Researcher: The surface this nanobody covers is a patch of strands and neighbouring loops, including the N-terminus, on a GFA family protein from Myxococcia.

The target sequence is: MTMLSGGCLCGGIRYALHAPIEGMDHCHCSMCRKAHGAAFATYGRVARSGHQLDDDEGLLERYRSSDAVTRSFCRRCGANLLFEHAAMPDAVFVPIGSLDGDPGLRPEAHIFVGSKAVWYDLQDALPRHDAYPPGLAD

The starting nanobody is: QVQLQESGGGLVEAGGSLRLSCLGSGLITSFEVVGWFRQAPGKEREFVASIFISTGSTNYADSVKGRFTISRDNAKNTVYLQMSSLKPEDTAVYYCAGKERGEAAVWGQGTQVTVSS

Numbering runs sequentially along each chain and follows no antibody scheme. How do the two meet?

Modeller: Every structure and outcome here comes from prediction, with nothing measured. The binder's framework residues Phe37, Phe47 and Trp107 together cover target Met1, Met3 and His18. In CDR2, Phe52 lies across target Arg14, Tyr15, Ala16, Gln52 and Asp54, while Thr55 meets target Asp54 and Asp56. Glu32 in CDR1 forms a salt bridge with target Arg14, and Lys99 in CDR3 rests against target Met3 and Leu4.

Researcher: Call the best design at any point the template. What happens in the first trial, with Gly102Asn and Glu103Gly in CDR3?

Modeller: The pair ranks higher and becomes the template. Binder position 102 only grazes target Asp100 before and after, and position 103 has no consistent partner either way. Binder Lys99 gains a hydrogen bond to target Ser5. The loop may settle differently, but neither change can be credited alone.

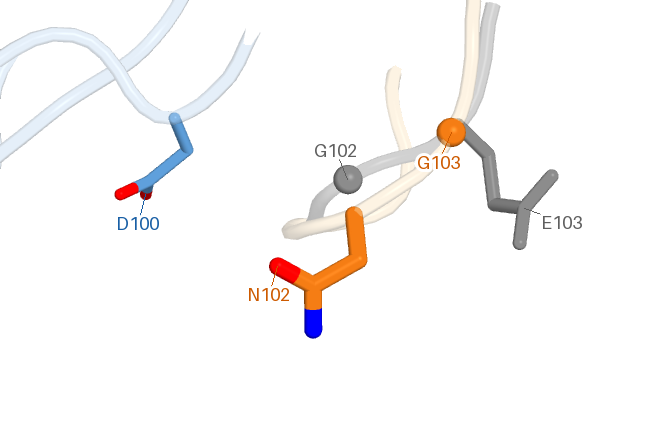
Gly102Asn and Glu103Gly with target Asp100, showing old side chains in gray, new ones in orange and the target's residues in blue. Only one of the repeated predictions is pictured each time, with dashes for its possible hydrogen bonds; a bond that most other predictions lack is treated as absent in the text.

Researcher: What about Lys99Ala, also in CDR3?

Modeller: Predicted binding is far weaker, so the template keeps lysine. Alanine still touches target Met3 but loses Leu4 and the hydrogen bond to Ser5. Binder Val33 also parts from target Ala16, and binder Ser50 from target His18. Lysine probably supplies both a long nonpolar stem and a polar tip, which a methyl group cannot replace.

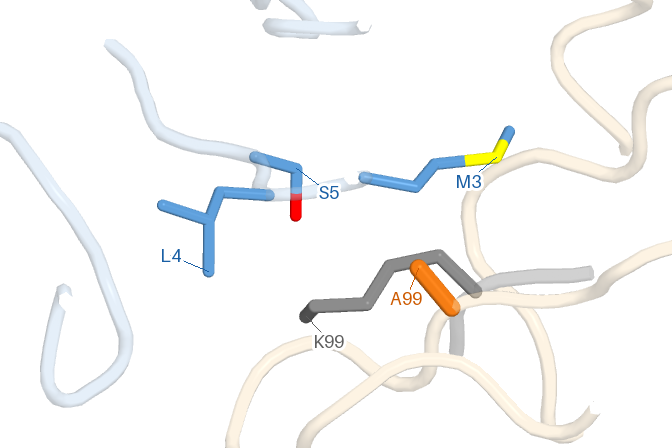
Lys99Ala with target Met3, Leu4 and Ser5.

Researcher: And Thr55Asn in CDR2 together with Gly98Met in CDR3?

Modeller: That design ranks lower, and neither change is kept. Binder Thr55 hydrogen-bonds to target Asp54 and fits against both Asp54 and Asp56. Asparagine hydrogen-bonds to both but stays snug only with Asp56. Binder Met98 brushes target Met3, where glycine had no regular contact. The looser fit may matter, though this trial cannot separate the two changes.

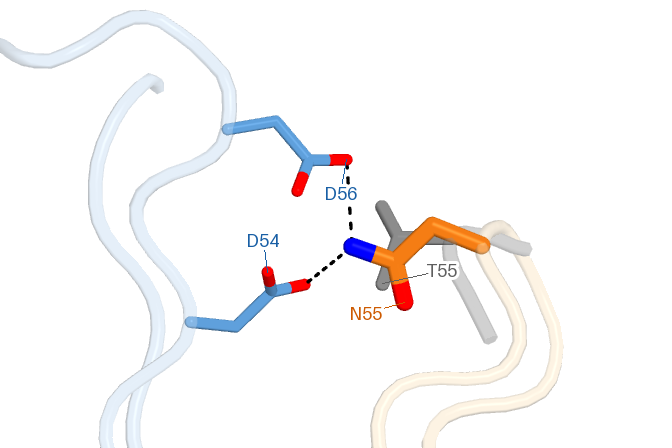
Thr55Asn with target Asp54 and Asp56.

Researcher: How does Ser54Arg in CDR2 fare?

Modeller: It ranks better and joins the template. Serine has no lasting contact with the target, whereas arginine forms a salt bridge with target Asp56. A long, positive side chain plausibly suits the edge of this acidic loop.

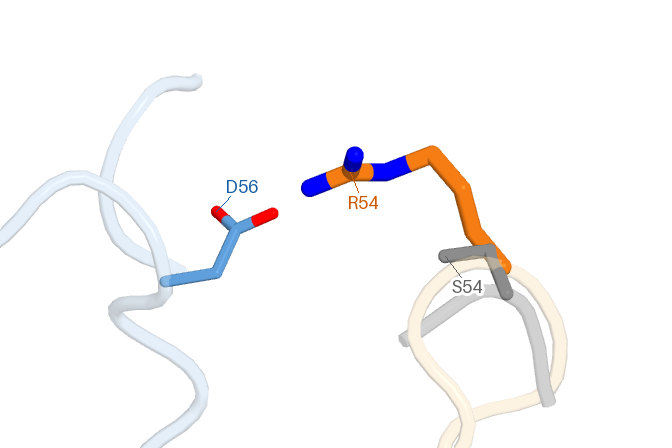
Ser54Arg with target Asp56.

Researcher: What does Thr55Tyr do next door?

Modeller: It weakens predicted binding, and threonine stays. The ring leans on target Asp56 but gives up the hydrogen bond and close fit with Asp54. Binder Arg54 trades its salt bridge for a hydrogen bond to the backbone of target Gly11, and binder Phe37 and Ser50 lose packing against target His18. Although binder Ser57 picks up a hydrogen bond to target Asp54, the bulky ring seems to unsettle the interface.

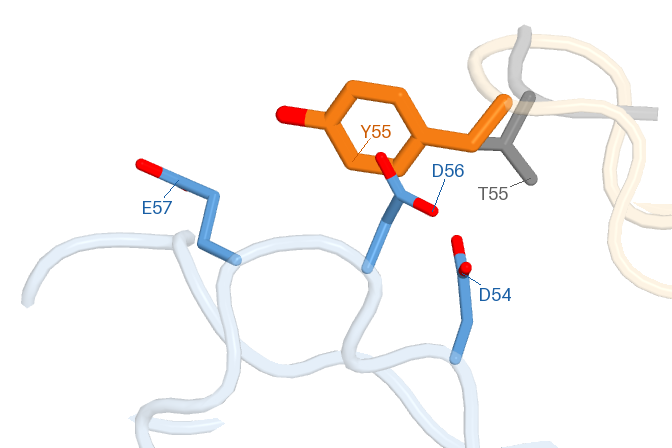
Thr55Tyr with target Asp54, Asp56 and Glu57.

Researcher: And Ser30Arg in CDR1?

Modeller: The ranking is essentially unchanged, so the template keeps serine. Neither side chain engages the target consistently, which suggests the added charge has no partner here.

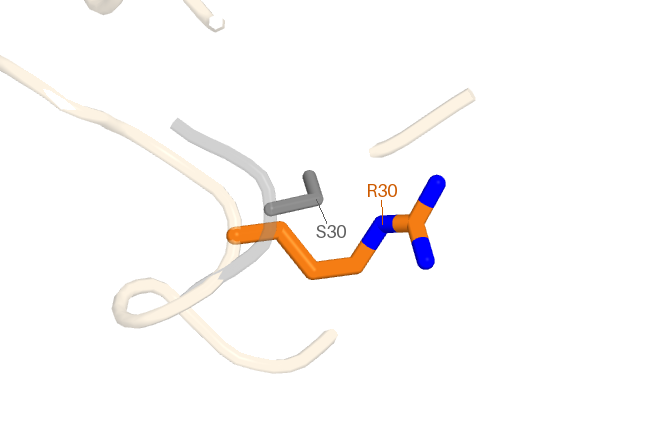
Ser30Arg, with no target residue near enough to be drawn.

Researcher: Back in CDR2, what comes of Thr55Arg?

Modeller: It ranks worse and is dropped. Arginine forms salt bridges with target Asp54 and Glu57, hydrogen-bonds to the backbone of target Gly12 and still touches Asp56. However, threonine's close fit against target Asp54 goes, as does the bridge from binder Arg54 to target Asp56. Complementary charge apparently cannot make up for a compact fit at this position.

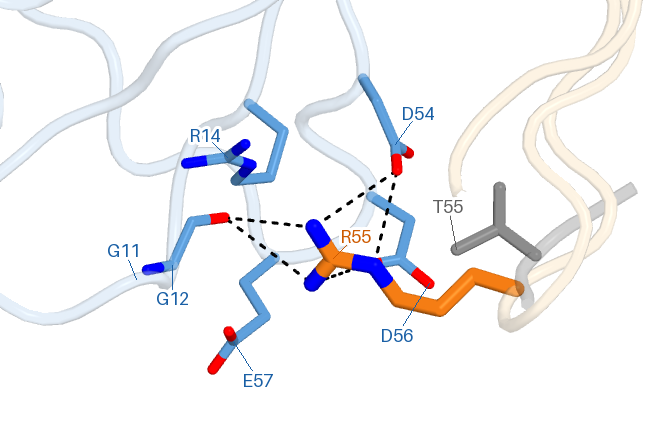
Thr55Arg with target Gly11, Gly12, Arg14, Asp54, Asp56 and Glu57.

Researcher: How about Phe52Arg in the same loop?

Modeller: It ranks far lower, and phenylalanine remains. In the template, the ring covers target Arg14, Tyr15, Ala16 and Asp54. Arginine gains a salt bridge with that aspartate but leaves Tyr15 and Ala16, and it brings a positive charge beside target Arg14. Lost strand coverage and repulsion probably both contribute.

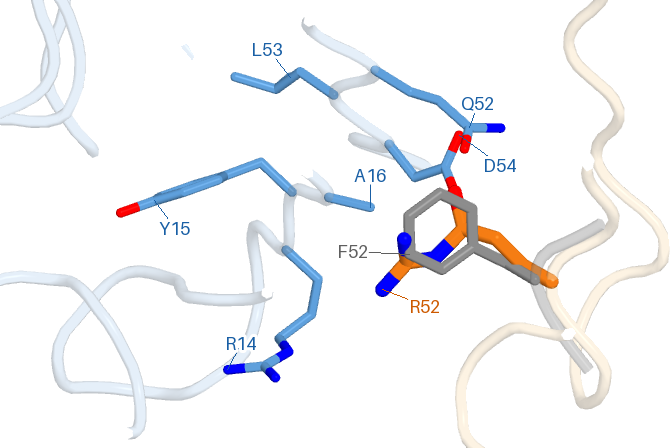
Phe52Arg with target Arg14, Tyr15, Ala16 and Asp54.

Researcher: What is the effect of Val34Ala in CDR1?

Modeller: Predicted binding is about the same, and valine is retained. Either residue only skims target Met3. Binder Arg45 and Trp107 gain contact with target Met1, with no evident benefit.

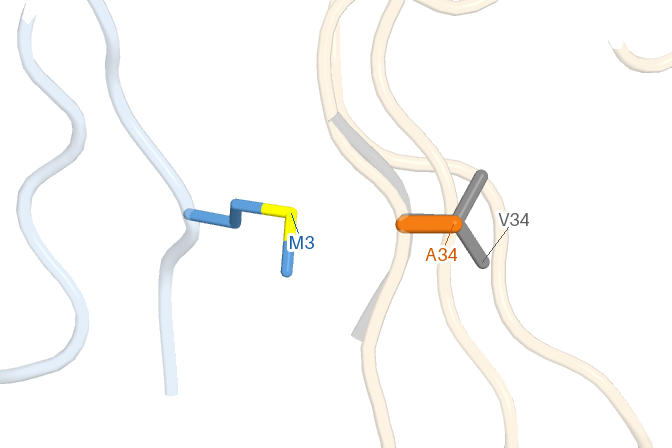
Val34Ala with target Met3.

Researcher: And Phe52Ile in CDR2?

Modeller: That ranks far worse, leaving the template as it is. Isoleucine touches target Gln52 and Asp54 but loses the ring's contacts with Arg14, Tyr15 and Ala16. Binder Thr55 also loses its hydrogen bond and fit with target Asp54. Being hydrophobic seems insufficient, since a short, branched side chain cannot span the strands as a flat ring does.

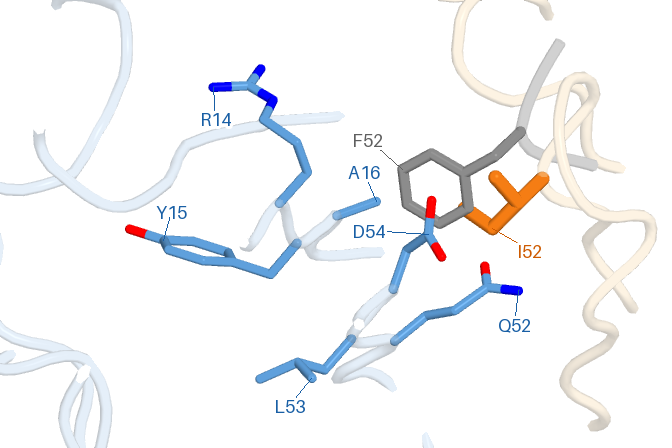
Phe52Ile with target Arg14, Tyr15, Ala16, Gln52 and Asp54.

Researcher: Where does Gly35Gln in CDR1 land?

Modeller: Roughly level with the template, so it is not carried forward. Glutamine settles against target Met3, which glycine hardly reaches. Meanwhile binder Val33 loses that methionine, and binder Ser50 loses its hydrogen bond and packing with target His18. The gain and losses may offset each other.

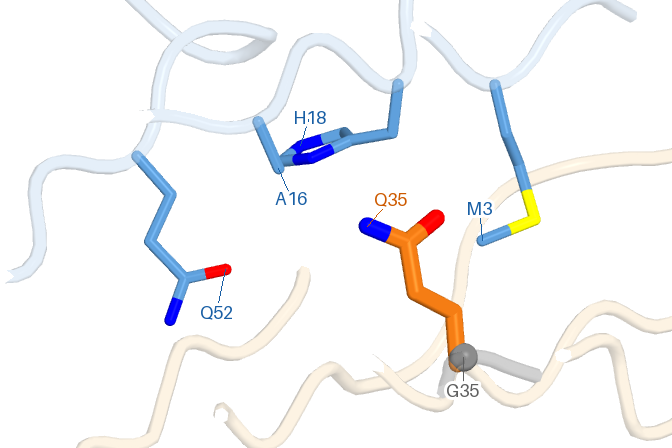
Gly35Gln with target Met3, Ala16, His18 and Gln52.

Researcher: What happens with Phe52Met in CDR2?

Modeller: Predicted binding is weaker, and the change is set aside. Methionine keeps target Tyr15 and Asp54 and adds Gln52, but misses Arg14 and Ala16. Binder Phe37 also slips off target His18. A flexible nonpolar chain appears to replace only part of the ring's broad face.

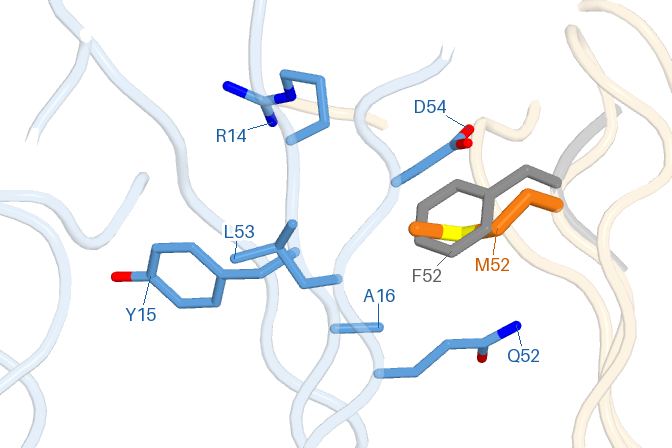
Phe52Met with target Arg14, Tyr15, Ala16, Gln52 and Asp54.

Researcher: And Phe52Tyr?

Modeller: Tyrosine ranks lower, so phenylalanine stays. It hydrogen-bonds to the backbone of target Tyr15 and Ala16 and lies against Tyr15, Gln52 and Asp54, but no longer rests on Arg14 or Ala16. Accommodating the hydroxyl may shift the ring, and taking a polar group out of water has a cost that new hydrogen bonds do not always repay.

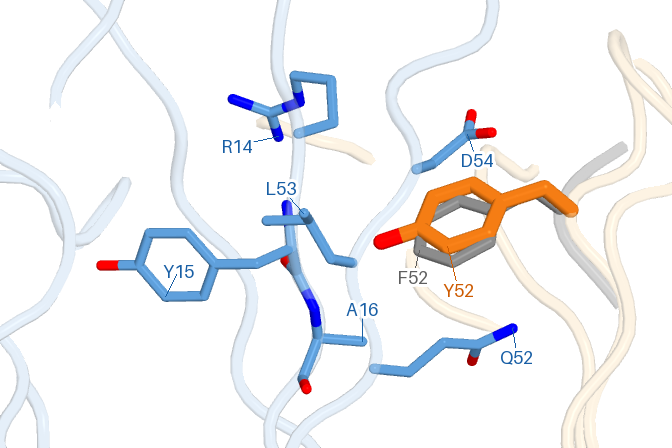
Phe52Tyr with target Arg14, Tyr15, Ala16, Gln52 and Asp54.

Researcher: How do Thr55Ser in CDR2 and Lys99Arg in CDR3 do together?

Modeller: They rank far lower, and neither is adopted. Serine keeps the hydrogen bond to target Asp54 but, lacking threonine's methyl group, loses the close fit with Asp54 and Asp56. Arginine still lies along target Met3 and Leu4, but hydrogen-bonds to the Met3 backbone in place of Ser5. The salt bridge from binder Arg54 also disappears. Both changes are chemically conservative, and either or both could be responsible.

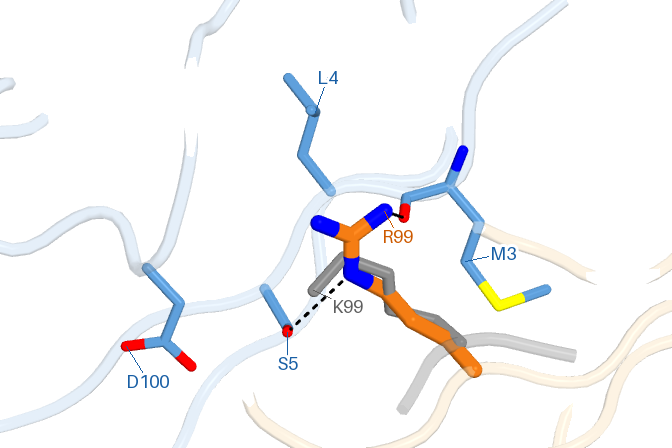
Lys99Arg with target Met3, Leu4, Ser5 and Asp100.

Researcher: What about Gly35Leu in CDR1?

Modeller: Predicted binding is stronger, and this becomes the template. Where glycine only grazes target Met3, leucine nestles against both Met3 and His18. Binder Phe47, Phe52 and Ser57 gain contact with target Gln52, Leu53 and Asp54, respectively. Binder Val33 loses target Met3 and Ala16, and binder Ser50 its hydrogen bond to target His18. Leucine probably fills a space that suits nonpolar bulk, given that polar glutamine brings no gain.

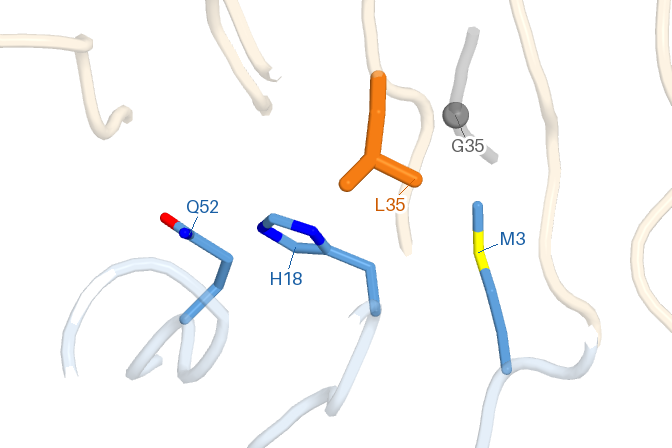
Gly35Leu with target Met3, His18 and Gln52.

Researcher: And Leu35Asp at that position?

Modeller: It ranks worse, so leucine stays. Aspartate still touches target Met3 and His18 and adds a hydrogen bond to the histidine. Binder Arg54 regains its bridge to target Asp56, and binder Lys99 its bond to target Ser5. Yet binder Phe37, Phe47 and Phe52 lose target His18, Gln52 and Leu53, respectively. A charge in these largely nonpolar surroundings is likely costly and may disturb the aromatic packing.

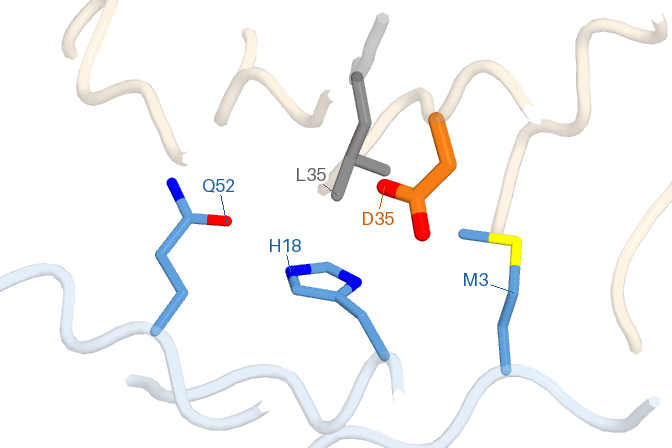
Leu35Asp with target Met3, His18 and Gln52.

Researcher: Which design is best overall?

Modeller: The one carrying Gly35Leu, Ser54Arg, Gly102Asn and Glu103Gly. It ranks far higher than the start, and its interface is predicted with confidence.

Its sequence is: QVQLQESGGGLVEAGGSLRLSCLGSGLITSFEVVLWFRQAPGKEREFVASIFIRTGSTNYADSVKGRFTISRDNAKNTVYLQMSSLKPEDTAVYYCAGKERNGAAVWGQGTQVTVSS

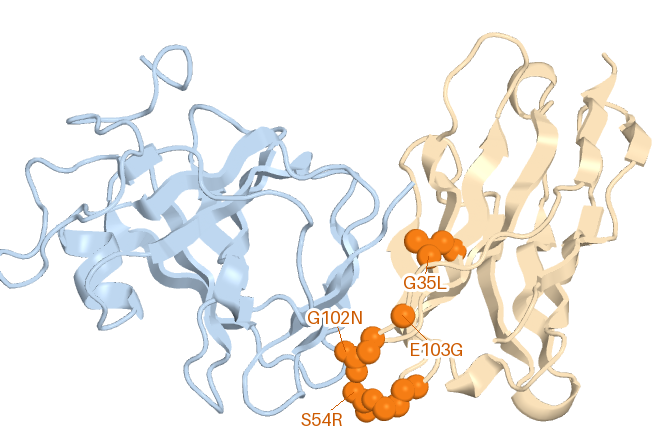
The whole final complex, with the target in pale blue, the binder in pale orange and the side chains that differ from the start as orange spheres.

Researcher: So what does this target want from a binder?

Modeller: The predictions favor close nonpolar coverage with polar contacts around it. On the binder, that means phenylalanine at 52 across the target's strands, and leucine at 35 against target Met3 and His18, alongside the framework's aromatic residues. They favor compact threonine at 55, which both hydrogen-bonds to the acidic loop and fits against it, and lysine at 99 along target Met3 and Leu4.

Arginine is favored at binder position 54, although its salt bridge is not a steady feature of the final model. Binder Asn102 and Gly103 are supported only as a pair, and the changes tried at 30 and 34 make little difference. The predictions argue against replacing binder Phe52, even with tyrosine, putting bulky residues at 55, trimming 99 to alanine or placing a negative charge at 35. Here, an extra hydrogen bond or salt bridge is generally not favored when it comes at the expense of close packing.